How does a small helical protein grip a site that is part grease and part charge? The target, a cystatin from Colubroidea snakes, presents nonpolar side chains on its strands and loops beside an acidic stretch of helix. A binder has to cover such a surface while making up for the water it strips from polar groups. All structures and binding outcomes described here are computed predictions, and none comes from an experiment.

Target sequence: IPGGLSPRDVTDPDVQEAAAFAVEKYNAGSKNDYYFKERRVVEAQSQVVSGVKYYLMMELLKTTCKKTVGRPKGYQEIQNCNLPPENQQEEITCRFEVWSRPWLPSTSLTK

Starting binder sequence: NENDLPLDMSFEERQIMYRAFGPDPGSLTDEEIVIVLRNAARLLDRLNARGRQNSAEYAIYLDRFLEFSRLLRERRREAARRARQ

Co-folded model of the target and the binder:
Amino acid sequence: IPGGLSPRDVTDPDVQEAAAFAVEKYNAGSKNDYYFKERRVVEAQSQVVSGVKYYLMMELLKTTCKKTVGRPKGYQEIQNCNLPPENQQEEITCRFEVWSRPWLPSTSLTK
Amino acid sequence: NENDLPLDMSFEERQIMYRAFGPDPGSLTDEEIVIVLRNAARLLDRLNARGRQNSAEYAIYLDRFLEFSRLLRERRREAARRARQ
């Protein structure tokens, strides 16, 4: 069975890539009319198992950008969205599992 | 080192792996990088199964796997960006 979970520095470029993917997939699957952007990665762990699986705990913030029909916003566009006034801000904490197998056509969100 | 490579790897794939761990890994095509990533992941799985995650071989293969993962992602992103222009 694969080696144990390894704590990861949240600033690690590979962790940041996984976090960006998680934000995009969260928004694509969410029924909320507005985009949620990354506030921060609270905790990251990884596991080598036919590629690398990342376990992320992330804080997300609801933005003022409304989802429209057509091309969904990518991570950079989502992060550029403005926030509402402080007294109206909505924060959520989510856990994500992102399985990076780059030899396949796409990375999987397993949670 | 040859005994650590997957047995179902073709001669051509073995040569690509040797090049990937040589002095000029940037010379590999996207298709060659795909081969490297798939086989490196399999090698890492074998080392994990043997309890070798603290070995120098493991560290080297993992480092290269992550390096090539970043390279391929960058190339794919660049290709997608050009296709939009």

The starting binder meets the target with its second and third helices and serves as the first running best. Each round makes replacements in the running best and is compared with it. Target residues are labelled as such, and all others belong to the binder.

## Round 1

Q: What happens when Ala41 goes to Arg and Arg70 to Gln?

A: The pair is predicted to be harmful and is dropped. Ala41, in helix 2, rests against target Trp103, while Arg70, in helix 3, forms a salt bridge with target Asp14. The variant cannot be placed reliably on the target. Crowding at the tryptophan or loss of the charge pair could be responsible.

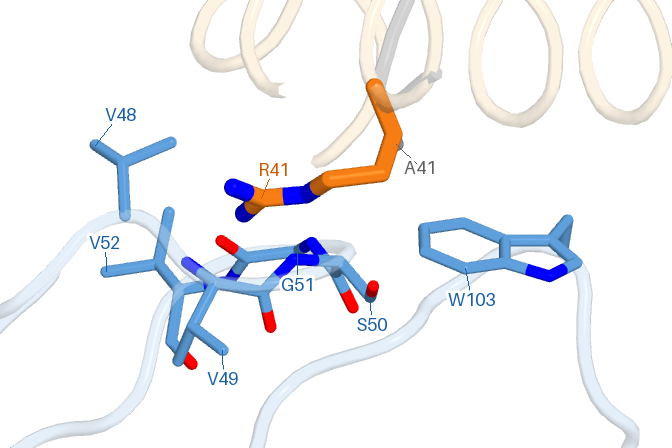
Ala41 to Arg is overlaid on the earlier pose near target Ser50 and Trp103, with the old side chain gray, the new one orange and target residues blue. The close-ups each come from a single predicted structure, whose polar contacts are dashed; the discussion ignores those that don't recur across predictions.

## Round 2

Q: How do Arg38 to Phe and Ser69 to Phe fare?

A: They are predicted to be very helpful, and both enter the running best. Position 38, in helix 2, touches target Trp103 before and after. In helix 3, Ser69 only grazes target Pro102, whereas Phe69 covers target Val52, Ser100 and Pro102, plausibly filling a gap.

Nearby, Phe65 trades target Trp103 for target Val48, and Arg73 and Arg77 gain contact with the target's acidic helix. Leu44 and Asn48 give up their packing and backbone hydrogen bond, respectively, at target Val48. This round alone cannot divide the credit.

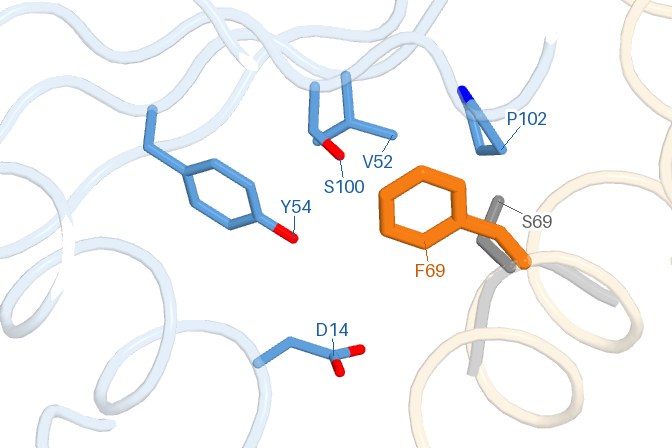
Ser69 to Phe is shown by target Val52, Ser100 and Pro102, with the old binder laid onto the new pose.

## Round 3

Q: What follows from Asp45 to Pro with Arg77 to Tyr?

A: This combination is predicted to be very harmful and is discarded. Asp45 hydrogen-bonds to target Ser50, and Arg77 forms salt bridges with target Asp14 and Glu17. No dependable binding arrangement emerges afterward. Proline lacks a polar side chain and may distort helix 2, while tyrosine removes a positive charge from helix 3.

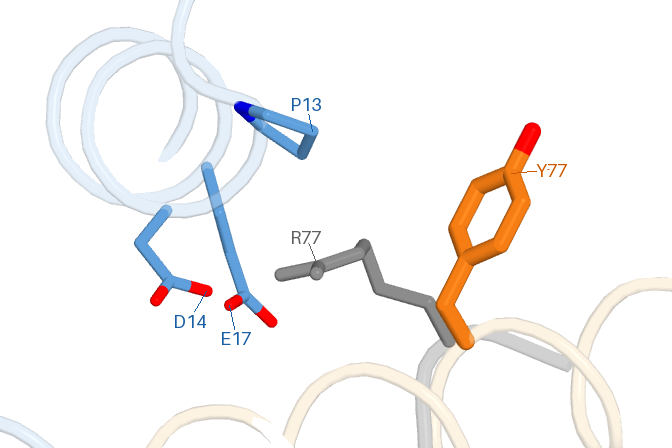
Arg77 to Tyr is overlaid on the earlier pose beside target Pro13, Asp14 and Glu17.

## Round 4

Q: What about Leu37 to Phe and Leu66 to Met?

A: The prediction is that they are very harmful, so both leucines stay. Leu37, in helix 2, lies against target Pro102 and Trp103, and Leu66, in helix 3, against target Val48. The variant's position is uncertain. Both replacements remain nonpolar, which suggests a problem of shape at one or both sites.

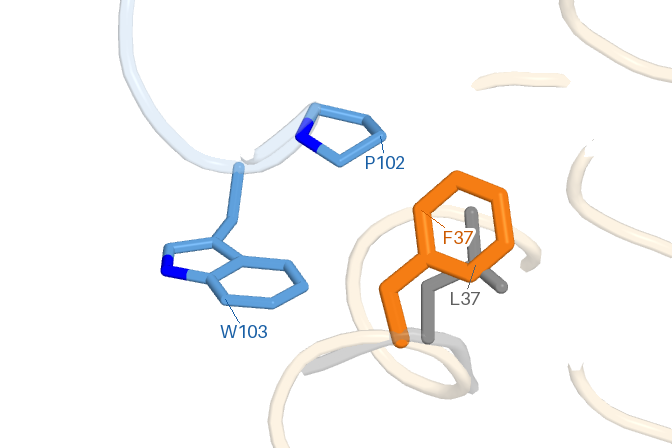
Leu37 to Phe is overlaid on the earlier pose near target Pro102 and Trp103.

## Round 5

Q: What does Phe38 to Met do on its own?

A: It is predicted to be harmful, and Phe38 is retained. Either side chain contacts target Trp103, and the variant even adds contact between Tyr58 and target Pro2. The contacts do not explain the decline, though a flat ring may suit the tryptophan better than a flexible chain does.

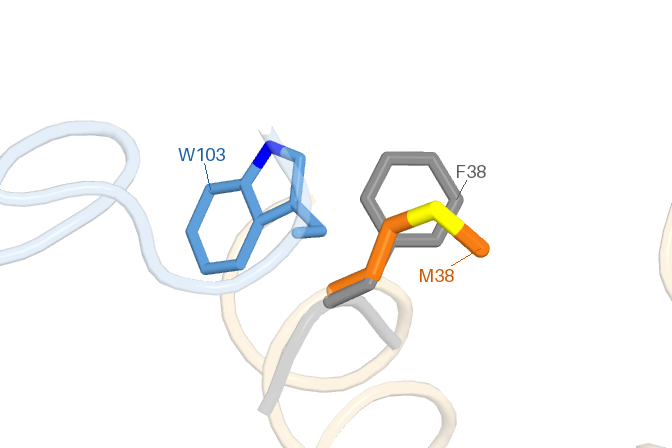
Phe38 to Met is shown beside target Trp103.

## Round 6

Q: How does the design respond to Leu72 to Ile?

A: This replacement is predicted to be helpful and is carried forward. Both isomers reach from helix 3 to target Pro102, and Arg76 now also presses against that proline. Moving the side chain's branch closer to the backbone may let the pair fit around it more closely.

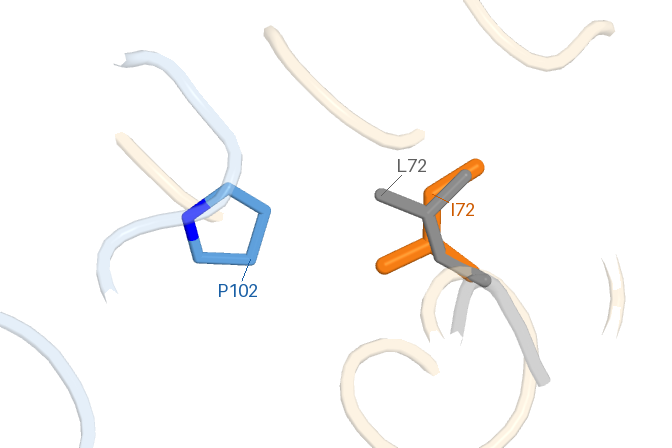
Leu72 to Ile is shown beside target Pro102.

## Round 7

Q: What comes of Gln53 to Ile?

A: It is predicted to be very harmful and is left behind. Gln53 sits in a loop and just brushes target Pro2, yet the variant has no trustworthy placement. So faint a contact does not account for the result. The loop may tolerate a branched, nonpolar residue poorly.

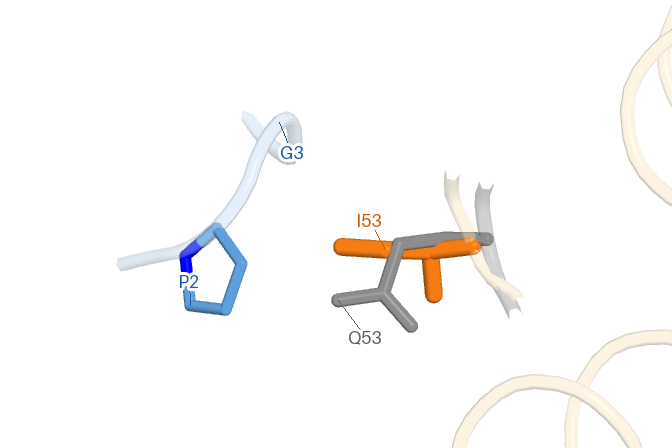
Gln53 to Ile is overlaid on the earlier pose near target Pro2 and Gly3.

## Round 8

Q: What is the effect of Val34 to Pro with Phe65 to Trp?

A: A very harmful effect is predicted, and neither is kept. Val34, in helix 2, touches target Trp103, while Phe65, in helix 3, spans target Val48, Gly51 and Val52. How the variant would sit is unresolved. Proline could disturb its helix, or tryptophan could be too large for the space.

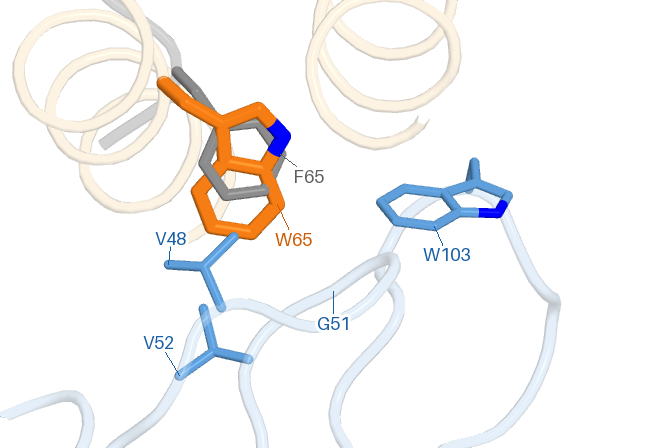
Phe65 to Trp is shown among target Val48, Gly51, Val52 and Trp103.

## Round 9

Q: How do Arg73 to Lys and Arg77 to Ile turn out?

A: Together they are predicted to be very harmful, so the arginines remain. From helix 3, Arg73 forms a salt bridge with target Glu17, and Arg77 with target Asp14 and Glu17. The variant yields no reliable complex. Isoleucine removes a charge and lysine offers fewer hydrogen-bond donors than arginine, and either loss might matter here.

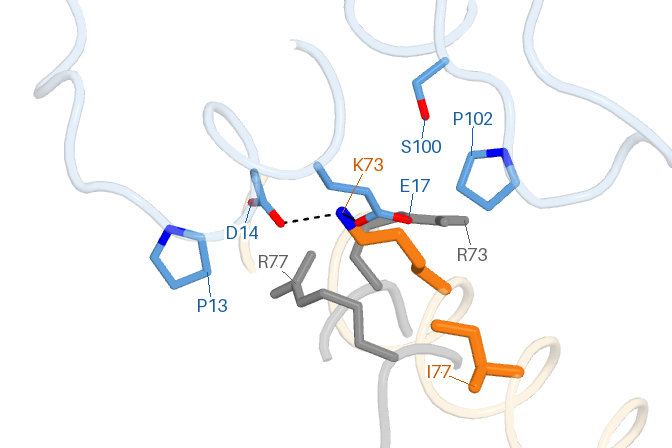
Arg73 to Lys and Arg77 to Ile are shown near target Pro13, Asp14 and Glu17.

## Round 10

Q: What happens with Val34 to Ile and Phe65 to Val?

A: These are predicted to be very harmful, and the running best stands. The new contacts cannot be assigned with confidence. Valine is probably too short to cover target Val48, Gly51 and Val52 as Phe65 does, although extra bulk at position 34, beside target Trp103, may contribute.

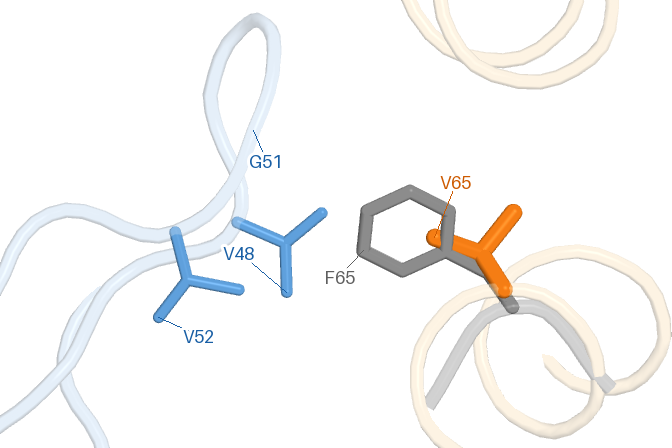
Phe65 to Val is overlaid on the earlier pose by target Val48, Gly51 and Val52.

## Round 11

Q: And Val34 to Pro together with Arg70 to Asn?

A: The pairing is predicted to be very harmful and is set aside. Position 34 still meets target Trp103, position 70 skims target Asp14 in both designs, and Arg73 gains a salt bridge to that aspartate. These contacts leave the outcome unexplained. Helix strain or reduced positive charge are possible causes.

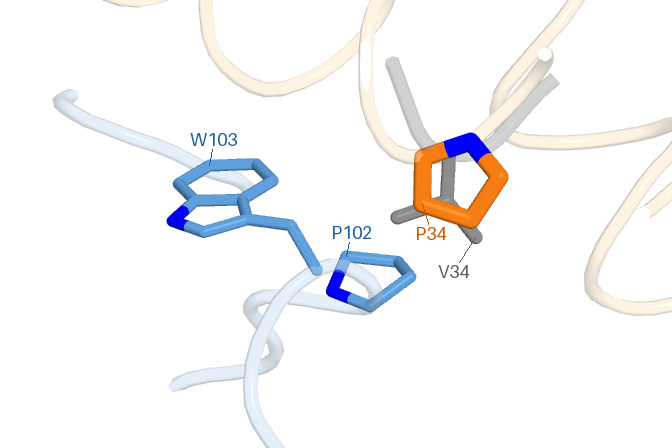
Val34 to Pro is shown beside target Pro102 and Trp103.

## Round 12

Q: What does Leu62 to Phe bring?

A: It is predicted to be very harmful, so Leu62 stays in helix 3. Both residues contact target Val48. Tyr58 gains contact with target Pro2 and Leu66 with target Val48, but Asp45 loses its packing and backbone hydrogen bond at target Ser50, and Phe65 leaves target Val52. The larger ring seems to displace more valuable interactions than it creates.

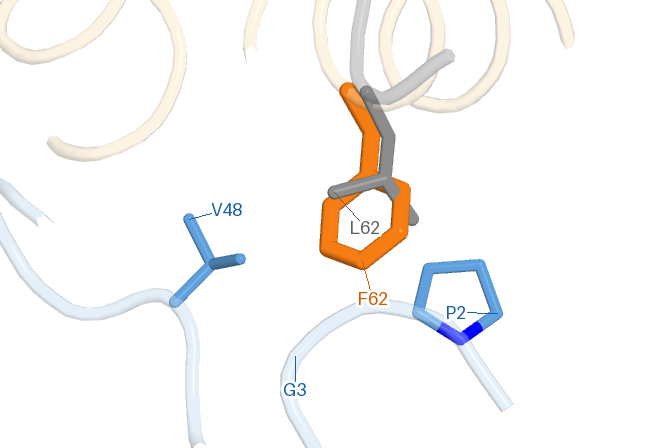
Leu62 to Phe is shown near target Pro2, Gly3 and Val48.

## Round 13

Q: How does Arg76 to Val fare?

A: Valine here is predicted to be very harmful and is not adopted. Arg76 extends from helix 3 to lie against target Pro102 and hydrogen-bond to its backbone. The variant finds no convincing position, perhaps because valine has neither the reach nor a side-chain donor.

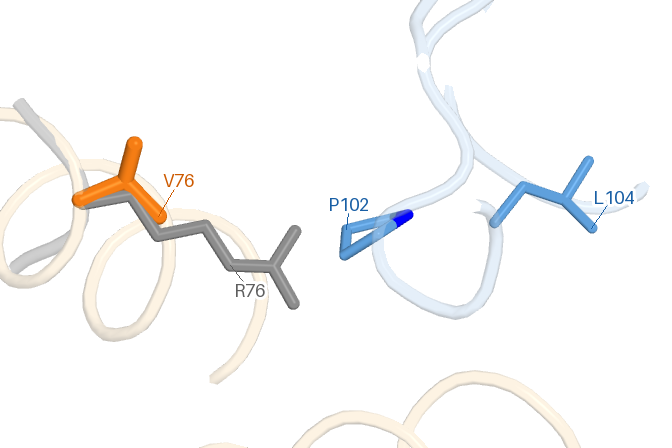
Arg76 to Val is overlaid on the earlier pose near target Pro102 and Leu104.

## Round 14

Q: What results from Arg76 to Tyr with Arg77 to Ile?

A: The two are predicted to be very harmful, leaving the running best unchanged. The arginines supply a hydrogen bond to the backbone of target Pro102 and salt bridges to target Asp14 and Glu17. The variant's placement is unreliable. Neutral side chains cannot form those bridges, but neither replacement can be singled out.

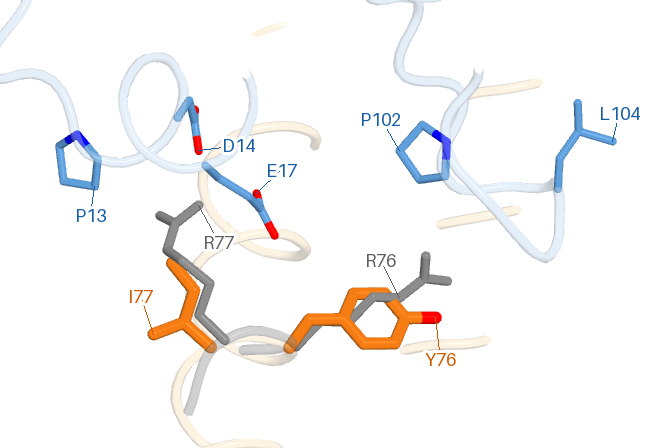
Arg76 to Tyr and Arg77 to Ile are overlaid on the earlier pose by target Asp14, Glu17 and Pro102.

## Round 15

Q: What about Leu44 to Phe?

A: This is predicted to be very harmful, and leucine is kept. Leu44, in helix 2, now makes only glancing contact with target Val48, and with phenylalanine no clear binding geometry is found. A light contact apparently need not mean there is room for a ring.

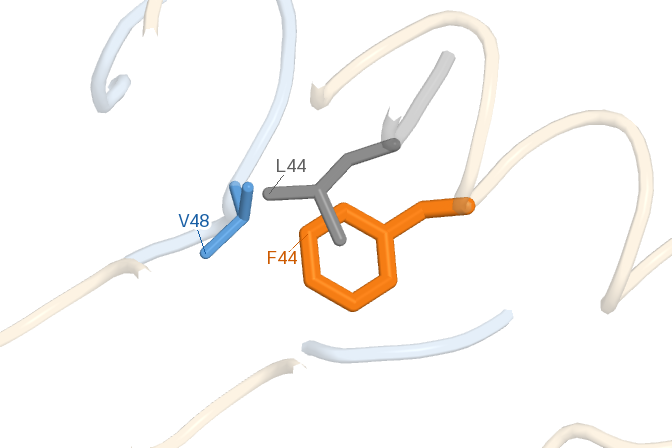
Leu44 to Phe is shown beside target Val48.

## Round 16

Q: What do Phe38 to His and Arg70 to Lys do?

A: They are predicted to be helpful, and both join the running best. His38 keeps a flat ring against target Trp103. Lys70 lightly touches target Asp12 and Asp14, where arginine brushed only the latter. A more polar ring or a better-placed charge could be the reason, but the contacts change little and do not settle which.

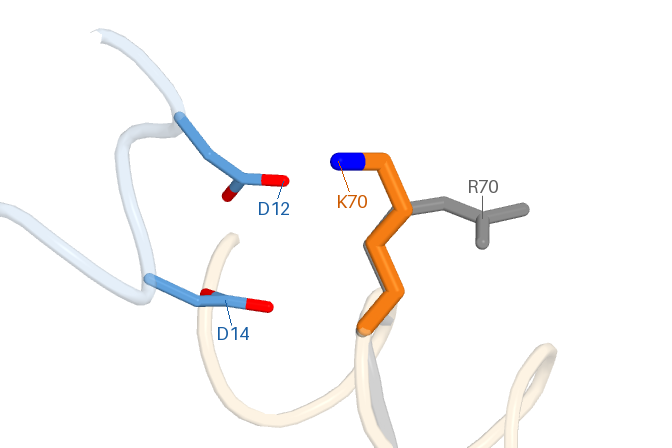
Arg70 to Lys is shown near target Asp12 and Asp14.

## Round 17

Q: What happens with Phe69 to Ser, which restores the starting residue?

A: The reversal is predicted to be very harmful, so Phe69 remains. Coverage of target Val52, Ser100 and Pro102 shrinks to a faint touch on the proline, and the binder shifts. Ala41, Phe65 and Ile72 lose contact with target Ser50, Val48 and Pro102, respectively. Leu44 and Asn48 return to target Val48 and Phe65 meets target Pro102, without making up the loss. This single replacement supports Phe69 as an anchor of the modelled interface.

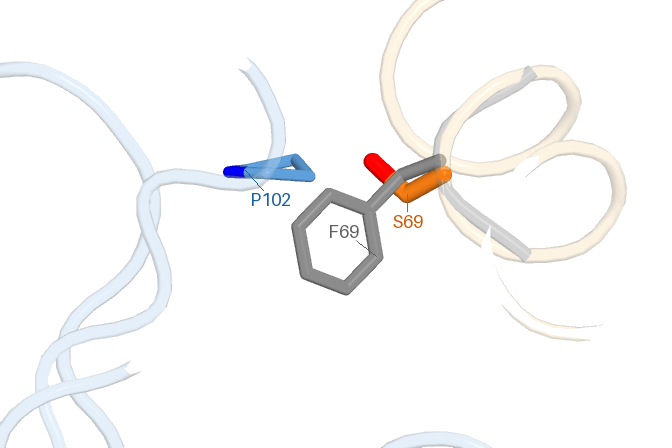
Phe69 to Ser is shown beside target Pro102, with the old binder laid onto the new pose.

## Round 18

Q: How does Asp45 to Glu turn out?

A: It is predicted to be very harmful, and aspartate stays. Asp45 hydrogen-bonds to both the backbone and the side chain of target Ser50. Glu45 keeps only the side-chain bond, and neither it nor Ala41 sits snugly against that serine. Since the charge is unchanged, the extra length probably spoils the geometry.

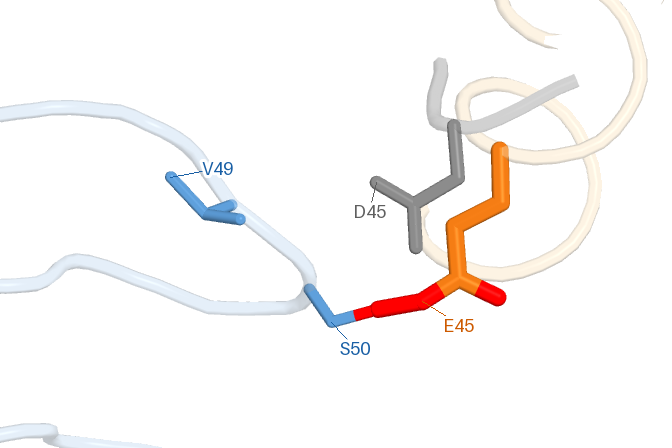
Asp45 to Glu is shown beside target Val49 and Ser50.

## The resulting design

The overall best is the design from round 16, carrying Arg38 to His, Ser69 to Phe, Arg70 to Lys and Leu72 to Ile. It is predicted to be far better than the start, and its interface is modelled with confidence.

Final binder sequence: NENDLPLDMSFEERQIMYRAFGPDPGSLTDEEIVIVLHNAARLLDRLNARGRQNSAEYAIYLDRFLEFFKLIRERRREAARRARQ

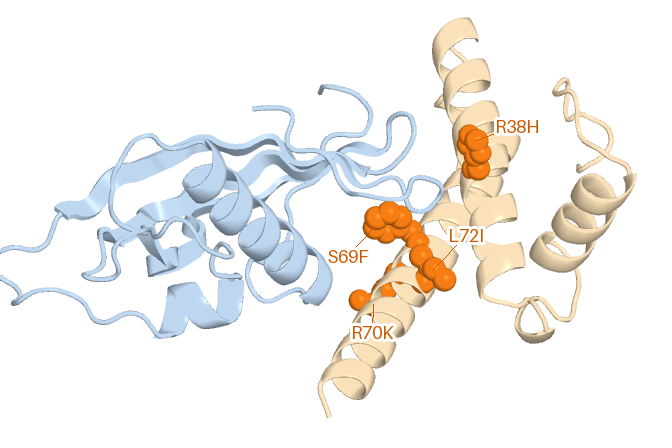
The whole final complex is shown with the target pale blue, the binder pale orange and side chains that differ from the start as orange spheres.

## What this target wants

The predictions favor a closely fitted nonpolar center: Phe69 over target Val52, Ser100 and Pro102, Phe65 over target Val48, Gly51 and Val52, Leu62 at target Val48, and Ile72 at target Pro102. Around target Trp103 they retain Val34, Leu37 and the small Ala41, with a flat ring at position 38.

Among polar groups, they favor the short Asp45 at target Ser50, the long Arg76 at the backbone of target Pro102, and positive side chains at positions 70, 73 and 77 facing the acidic patch. The evidence for positions 34, 37, 41, 65, 70, 73 and 77 is less direct, because these change only in pairs.

The predictions argue against rings at positions 44 and 62, small residues at 69 and 76, a longer acid at 45 and isoleucine at loop position 53. More tentatively, they also disfavor proline in helix 2 and removing positive charge opposite the target's acidic helix.